Our target was a metalloregulator of the ArsR/SmtB transcription factor family, from Actinomycetota. The site was a largely acidic surface of helices and strands, with a short loop running through it. The binder was a nanobody, numbered here sequentially along its chain rather than by an antibody scheme.

Target sequence: MDFPHPLPEPLVDLIAERFRVIGEPMRIRLLDALRDGDATVGELTERLGATQQNVSKHLGVLHRAGIVGRERQGTSAMYSISDESVFDLCEQVCGGLRKQAGERDQILSAVAS

Starting nanobody: QVQLVETGGGLVQAGGSLRLSCATSGFTVKYYPMGWYRQAPGKERELVASIDSDGSTNYADSVKGRFTISRDNAKNTISLEMNSLKPDDTAVYYCNIVNEFSERQKNWGQGTQVTVSS

The two are predicted to dock like this:
Amino acid sequence: MDFPHPLPEPLVDLIAERFRVIGEPMRIRLLDALRDGDATVGELTERLGATQQNVSKHLGVLHRAGIVGRERQGTSAMYSISDESVFDLCEQVCGGLRKQAGERDQILSAVAS
Amino acid sequence: QVQLVETGGGLVQAGGSLRLSCATSGFTVKYYPMGWYRQAPGKERELVASIDSDGSTNYADSVKGRFTISRDNAKNTISLEMNSLKPDDTAVYYCNIVNEFSERQKNWGQGTQVTVSS
Repeated sequence: MDFPHPLPEPLVDLIAERFRVIGEPMRIRLLDALRDGDATVGELTERLGATQQNVSKHLGVLHRAGIVGRERQGTSAMYSISDESVFDLCEQVCGGLRKQAGERDQILSAVAS
Repeated sequence: QVQLVETGGGLVQAGGSLRLSCATSGFTVKYYPMGWYRQAPGKERELVASIDSDGSTNYADSVKGRFTISRDNAKNTISLEMNSLKPDDTAVYYCNIVNEFSERQKNWGQGTQVTVSS
């Protein structure tokens, strides 16, 4: 998908919604936990120390957005990463944050010396 | 579609060295913990080396100091350097994503046979 200029309004809305879906701390924690393997709601609940209702709600949001997959396994649903592009986005954000922190540290170190 | 292709196995004398390679497709190795497993005849598959997304490594006691796992994010590959090989290292070797919740890994490759003669 191209990143056109100017952005068509429907594309603006889609981009904003994807950021809202990812921009939730519990959903970031769930995605990070799923890097350690496919997991059930119960396994994720135990890993994160959250309630099953909260975990299930957020997995539902991620699933509707196409970011995680869901498969039945016996009486449980198993979740997996289906859209790795979320990690590309997170990596870009982390890189920007580290760069900003490094520039501050360089300025502070120069003043202190 | 996730695919894993192991290469580099063969027949080697005890004390020898081999380097295994794992070509992956359908996922990006840098985002997941990756591991090398082995399975000798009549035994269960066991994890012998792992590398986390941050580069931290872990080894089974039986191979520690002799095996080195590495990852090449640019090539999307995982490698296992095996030194000071012993007959007990004889097995089919497999790579995969490490599932830390359970042993529910899917998409196993055919593996690569390592045979260490005395």

Every structure and outcome here came from a computer prediction of the interface, not from the lab. Mutations were always in the nanobody, and each design was compared with the current lead, initially the starting sequence.

For binding to the target, T28H+F101Y was predicted to be very harmful. In CDR1, T28 had hydrogen-bonded to target E84, while in CDR3, F101 had rested against the target from A33 to R47. Histidine may have fitted poorly where the small threonine sat, but the model could not place this nanobody reliably, and neither mutation could be singled out.

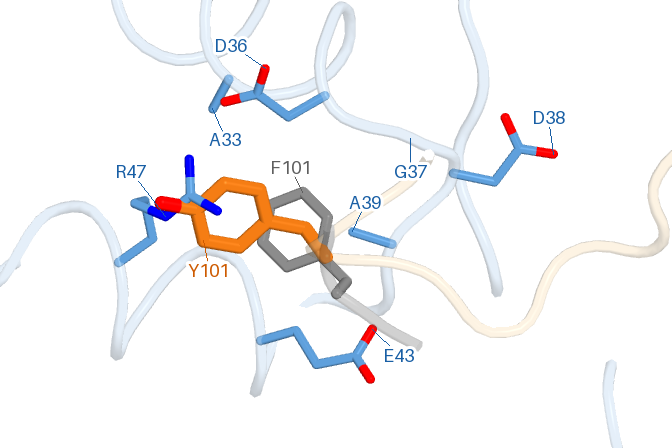
F101Y is overlaid on the earlier pose near target A33, E43 and R47, with the old side chain gray, the new one orange and target residues blue. Here and below, any dashes link polar atoms that lie close in one sampled model; the description keeps to bonds found in a majority of the models.

Following F27P+Y32N, the modelled complex was much less stable, with no dependable pose. In CDR1, F27 had only grazed target E84, but Y32 had hydrogen-bonded to it and leaned on target R35. Asparagine was probably too short to do both, and proline may have distorted the loop.

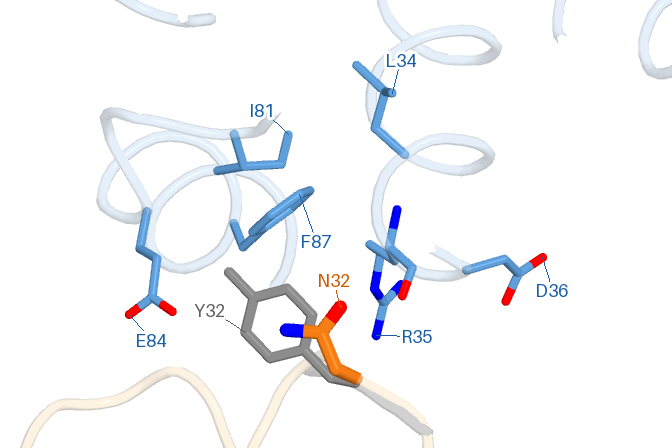
Y32N is overlaid on the earlier pose near target R35, E84 and F87.

After Y32H+S53M, the binder was expected to bind far more loosely, and its position became uncertain. Histidine kept a ring at 32, but perhaps lacked tyrosine's reach toward target E84. In CDR2, methionine replaced a serine that had hydrogen-bonded to target R35, adding bulk that may not have fitted.

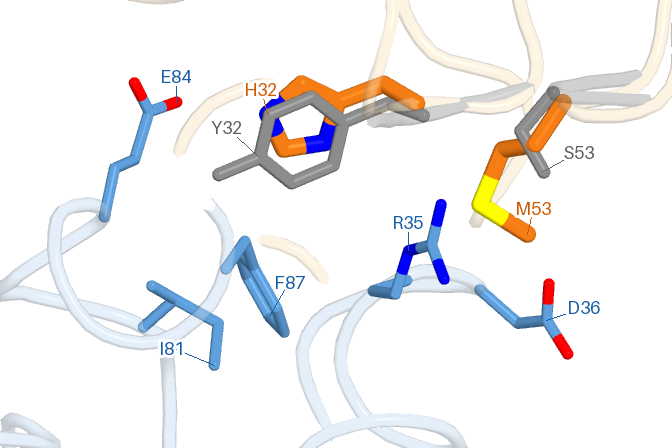
Y32H and S53M are overlaid on the earlier pose near target R35 and E84.

For N99G+K106S, the predicted binding outlook was strongly negative, and no clear pose emerged. In CDR3, N99 had lain against target G37 and hydrogen-bonded to the backbone of D38, while K106 had formed a salt bridge with target E71. Glycine has no side chain and serine no charge, so both anchors were presumably lost.

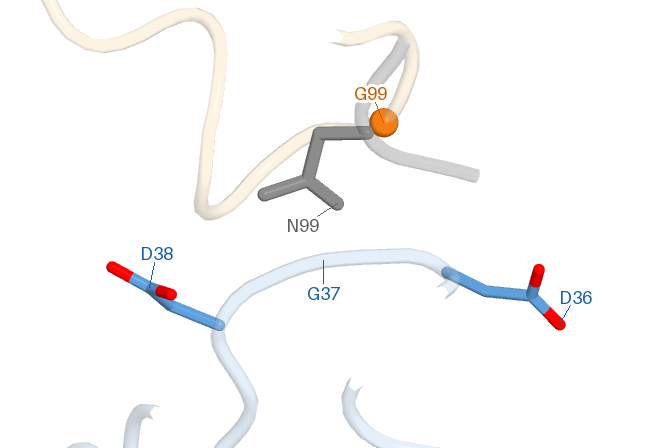
N99G is overlaid on the earlier pose beside target D36, G37 and D38.

Modeling suggested that, upon F101N+R104D, the binder lost much of its affinity, along with any settled pose. Asparagine offered little of F101's broad nonpolar face. R104, also in CDR3, had paired with target E43, touched M78 and hydrogen-bonded to the D38 backbone. An aspartate among those acids would probably have been repelled.

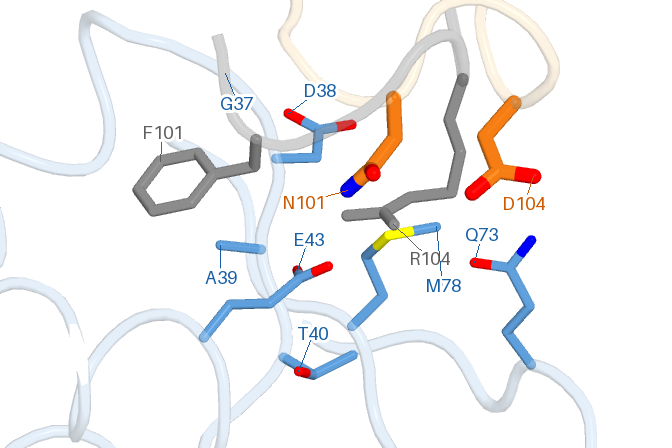
F101N and R104D are overlaid on the earlier pose near target D38, E43 and M78.

For binding, F27Y+Y32E was predicted to be harmful. The change at 27 added only a hydroxyl at the edge of the interface, whereas glutamate at 32 removed a ring and brought negative charge toward target E84. That seemed the likelier problem, though no trustworthy pose was available to confirm it.

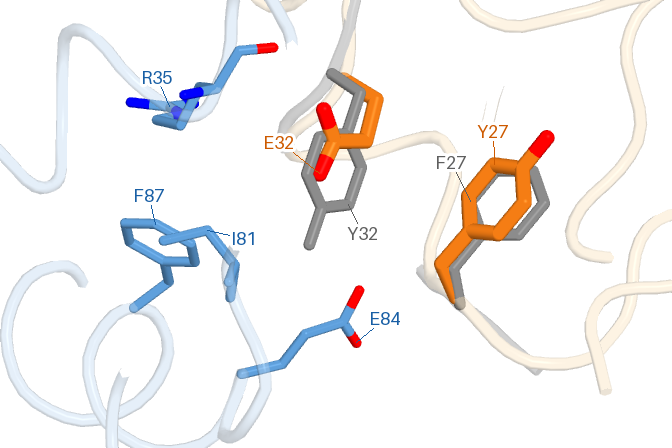
Y32E and F27Y are overlaid on the earlier pose near target R35 and E84.

Following T28V+Y31F, the predicted complex was far less stable and its arrangement unclear. Both CDR1 mutations roughly preserved shape while removing a hydroxyl. T28 had hydrogen-bonded to target E84, and Y31 to target D88 and E91, so shape alone apparently did not satisfy this acidic helix.

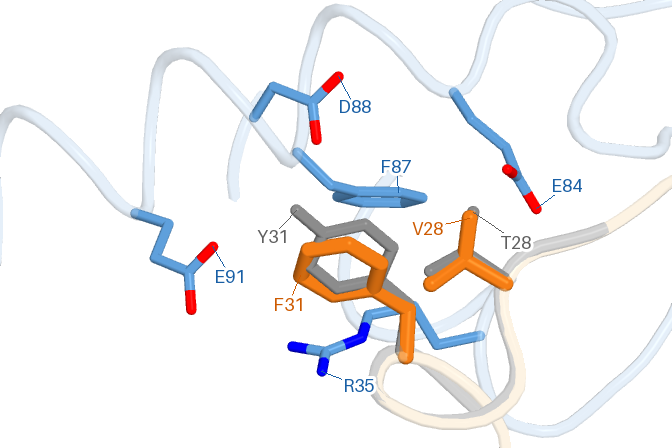
Y31F and T28V are overlaid on the earlier pose near target E84, D88 and E91.

After K30N+P33K, the binder was expected to hold on much more weakly, and it could not be positioned with confidence. In CDR1, K30 had made a salt bridge with target E91, and P33 had sat against target D36. Net charge was unchanged, but the pair gave up that bridge and a proline that may have braced the loop.

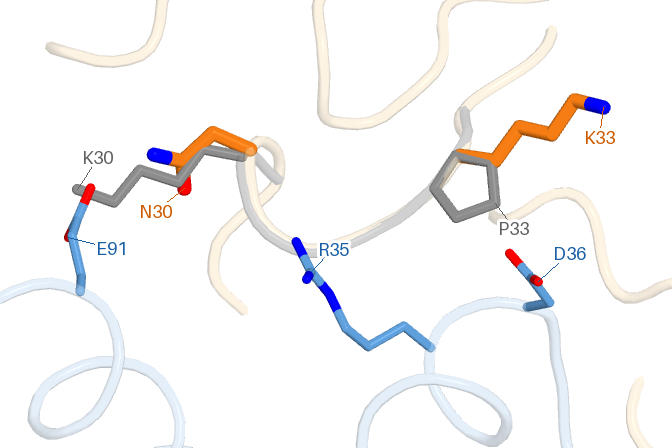
K30N and P33K are overlaid on the earlier pose near target R35, D36 and E91.

The computed outlook for Y31P+R104F was strongly negative, with the pose unresolved. Y31 had pressed against target F87 and D88, and its backbone had hydrogen-bonded to target R35. Proline removed the ring and may have bent that backbone, while phenylalanine at 104 had no charge to offer target E43.

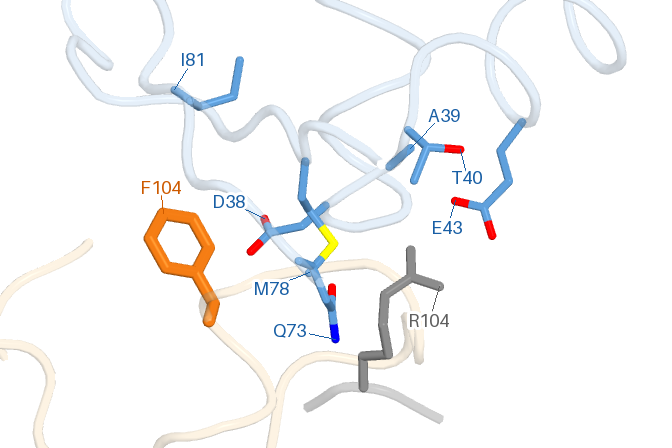
R104F is overlaid on the earlier pose near target D38, E43 and M78.

Modeling suggested that Y32F+S53R cost the binder much of its affinity and left its placement in doubt. Phenylalanine kept the ring at 32 but lacked a hydroxyl for target E84. Arginine at 53 put a long, positive side chain near the equally positive target R35. Either could have been responsible.

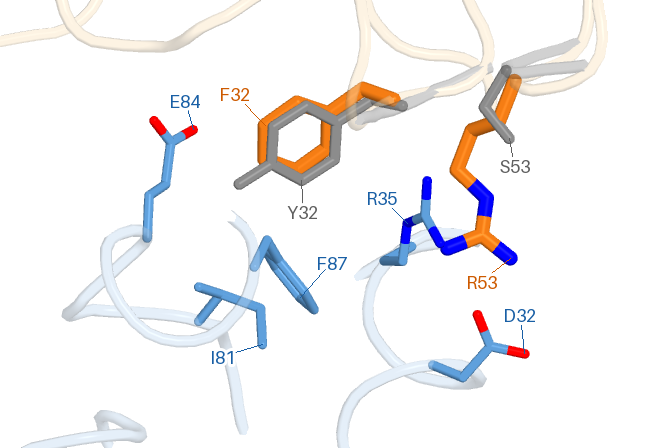
Y32F and S53R are overlaid on the earlier pose near target R35 and E84.

For binding, E100R+F101Y was predicted to be highly beneficial, and this design became the current lead. In CDR3, E100 had held a negative charge next to target D36. Arginine kept the packing and the backbone-to-backbone hydrogen bond there, while turning a repulsion into a salt bridge. Y101 retained the old ring contacts and added hydrogen bonds to target R47 and the A33 backbone.

Elsewhere, the nanobody's D52 no longer sat unfavorably close to target D36, although R104 lost its hydrogen bond to the target's D38 backbone. The charge reversal was an attractive explanation for the gain, but the two mutations had arrived together.

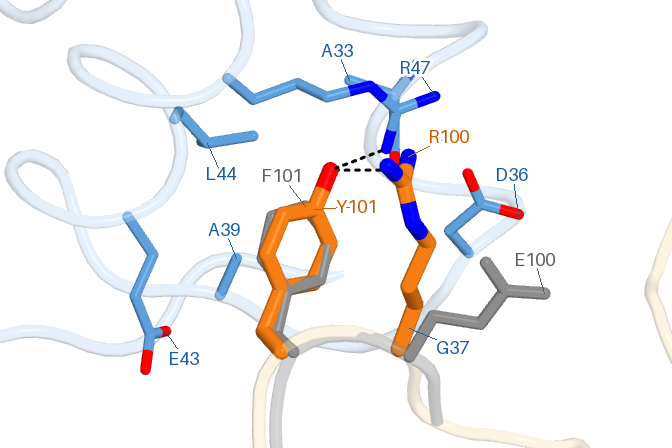
F101Y and E100R are shown with target A33, D36, E43 and R47.

Following S53P+N58K, the modelled complex was about as stable as before, and the current lead stayed. Proline gave up the hydrogen bond to target R35 and only brushed that residue. Position 58, also in CDR2, made no lasting target contact as asparagine or lysine. The serine's bond therefore looked dispensable, at least in this background.

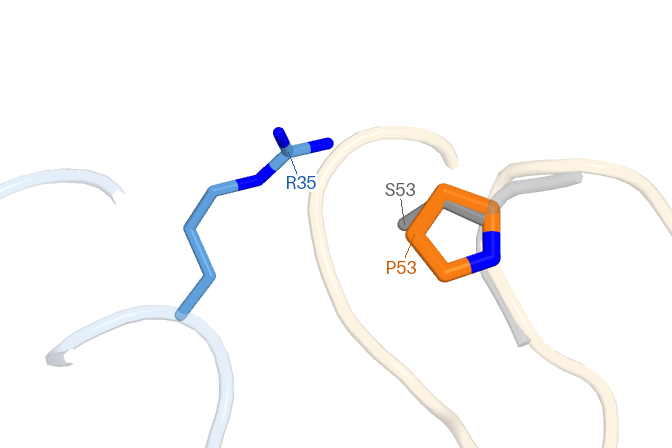
S53P is shown beside target R35.

After S53D+R100G, the binder was expected to bind far more loosely, with no reliable pose. Aspartate at 53 might have paired with target R35, but it also added negative charge facing an acidic site. Glycine removed the side chain that bridged to target D36 and may have loosened CDR3, which seemed the more serious loss.

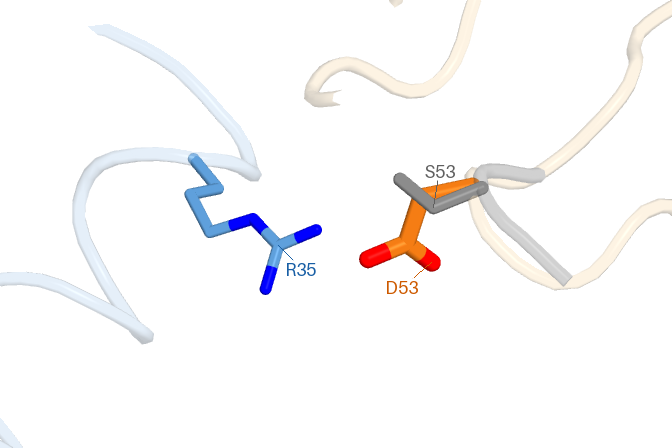
S53D is overlaid on the earlier pose beside target R35.

For K30H+Y31N, the predicted outlook was again strongly negative, and the placement uncertain. Histidine, usually uncharged, was a poor substitute for lysine opposite target E91. Asparagine could still form hydrogen bonds, but probably could not both cover target F87 and reach D88 and E91 as Y31 had.

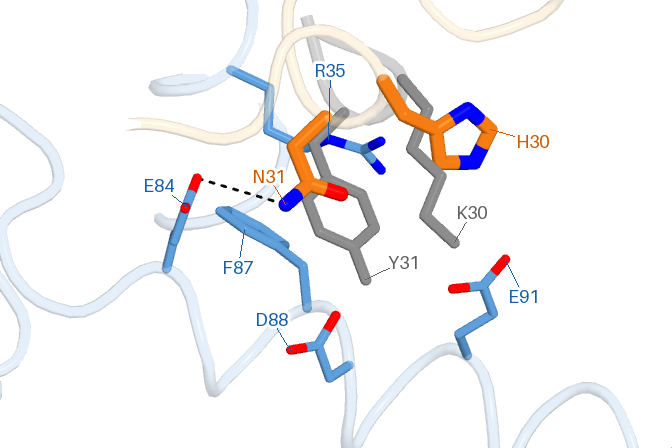
Y31N and K30H are shown with target F87, D88 and E91.

Modeling suggested that, upon S53W+N99R, the binder's affinity fell sharply, and no pose stood out. Both mutations enlarged small residues, one beside target R35 and the other against target G37. Positive charge might have suited nearby target D38, but arginine may have been too long to keep N99's close fit to the backbone.

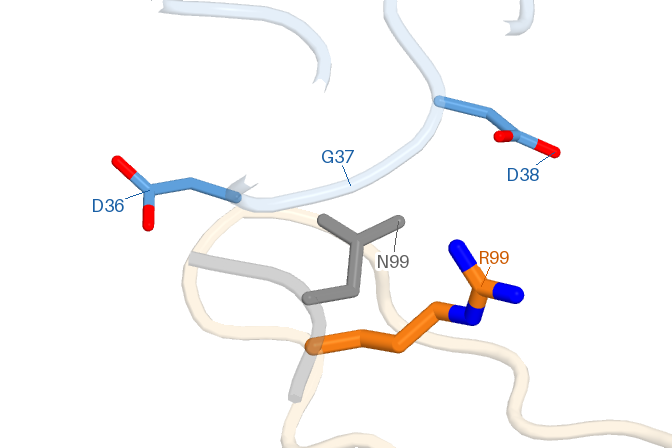
N99R is shown with target D36, G37 and D38.

For binding, I97L+Y101F was predicted to be beneficial, and it became the current lead, with R100 carried forward. Restoring phenylalanine gave up the hydrogen bonds to target A33 and R47, but the ring kept its packing and now also touched target L44. R104 regained its bond to the target's D38 backbone, and K106 added a salt bridge to D38.

Position 97 in CDR3 made no consistent target contact before or after, so any effect of leucine was probably indirect, perhaps through the loop's shape. The credit could not be divided, but the hydroxyl at 101 was evidently not required.

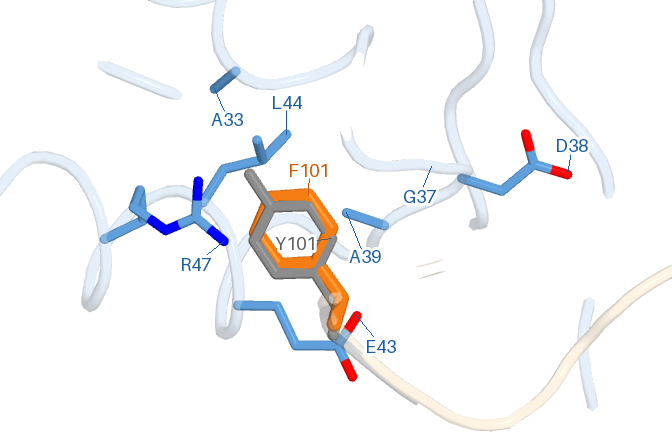
Y101F is shown with target A33, E43, L44 and R47.

Following Y31R+R104I, the computed complex was much less stable and its geometry unreliable. Arginine at 31 might have complemented target D88 and E91, but it sacrificed the ring against target F87. Isoleucine at 104 could offer nothing polar to target E43 or the D38 backbone.

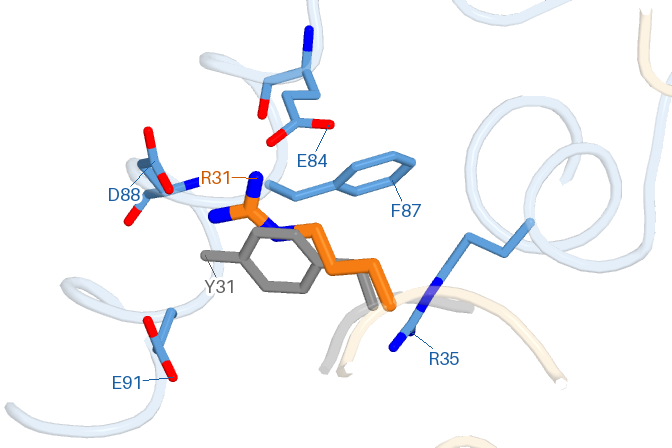
Y31R is overlaid on the earlier pose near target F87, D88 and E91.

After Y31S+R104T, the binder was expected to bind much more weakly, again without a convincing pose. Both new residues carried hydroxyls, but on short side chains. Serine probably could not span target F87 to E91, and threonine had neither arginine's reach nor its charge for target E43.

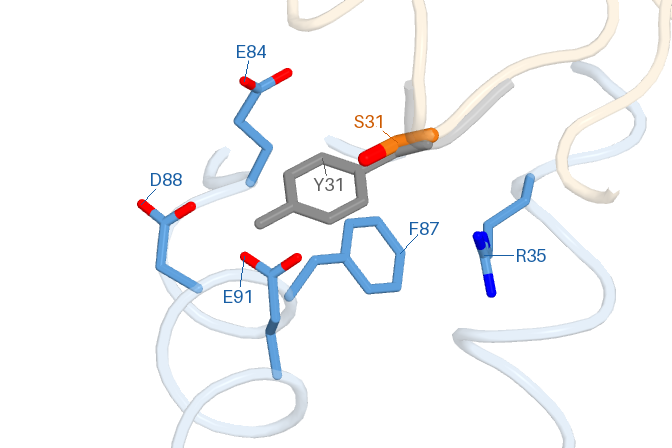
Y31S is overlaid on the earlier pose near target F87, D88 and E91.

The best design overall, then, was the starting nanobody with I97L+E100R, position 101 having returned to phenylalanine. Its interface was modelled with confidence, and its predicted binding was far better than at the start.

Final nanobody: QVQLVETGGGLVQAGGSLRLSCATSGFTVKYYPMGWYRQAPGKERELVASIDSDGSTNYADSVKGRFTISRDNAKNTISLEMNSLKPDDTAVYYCNLVNRFSERQKNWGQGTQVTVSS

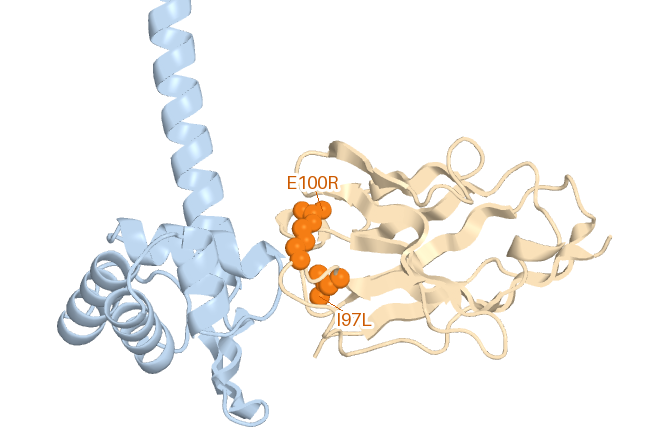
The final complex is shown with the target pale blue, the nanobody pale orange and the side chains that differ from the start as orange spheres.

So what did this target want? In CDR3, the predictions favored positive side chains facing target acids: R100 at D36, R104 at E43, and K106 at D38 and E71. They also favored a compact N99 against the target loop, and an aromatic ring at 101 over target A33, A39 and L44. In CDR1, they favored the hydroxyl of T28 and the tyrosine at 32 for target E84, K30 for target E91, and Y31 both to cover target F87 and to bond with D88 and E91.

Because mutations came in pairs, these preferences remained inferences. Still, the predictions argued against putting acids opposite target acids, shrinking the CDR1 tyrosines or stripping their hydroxyls, and replacing R104. Positions 53 and 58 tolerated some change, though no design with a bulky residue at 53 fared well. Above all, the predictions favored positive charge placed at a particular target acid, with the surrounding rings and hydrogen bonds kept in place.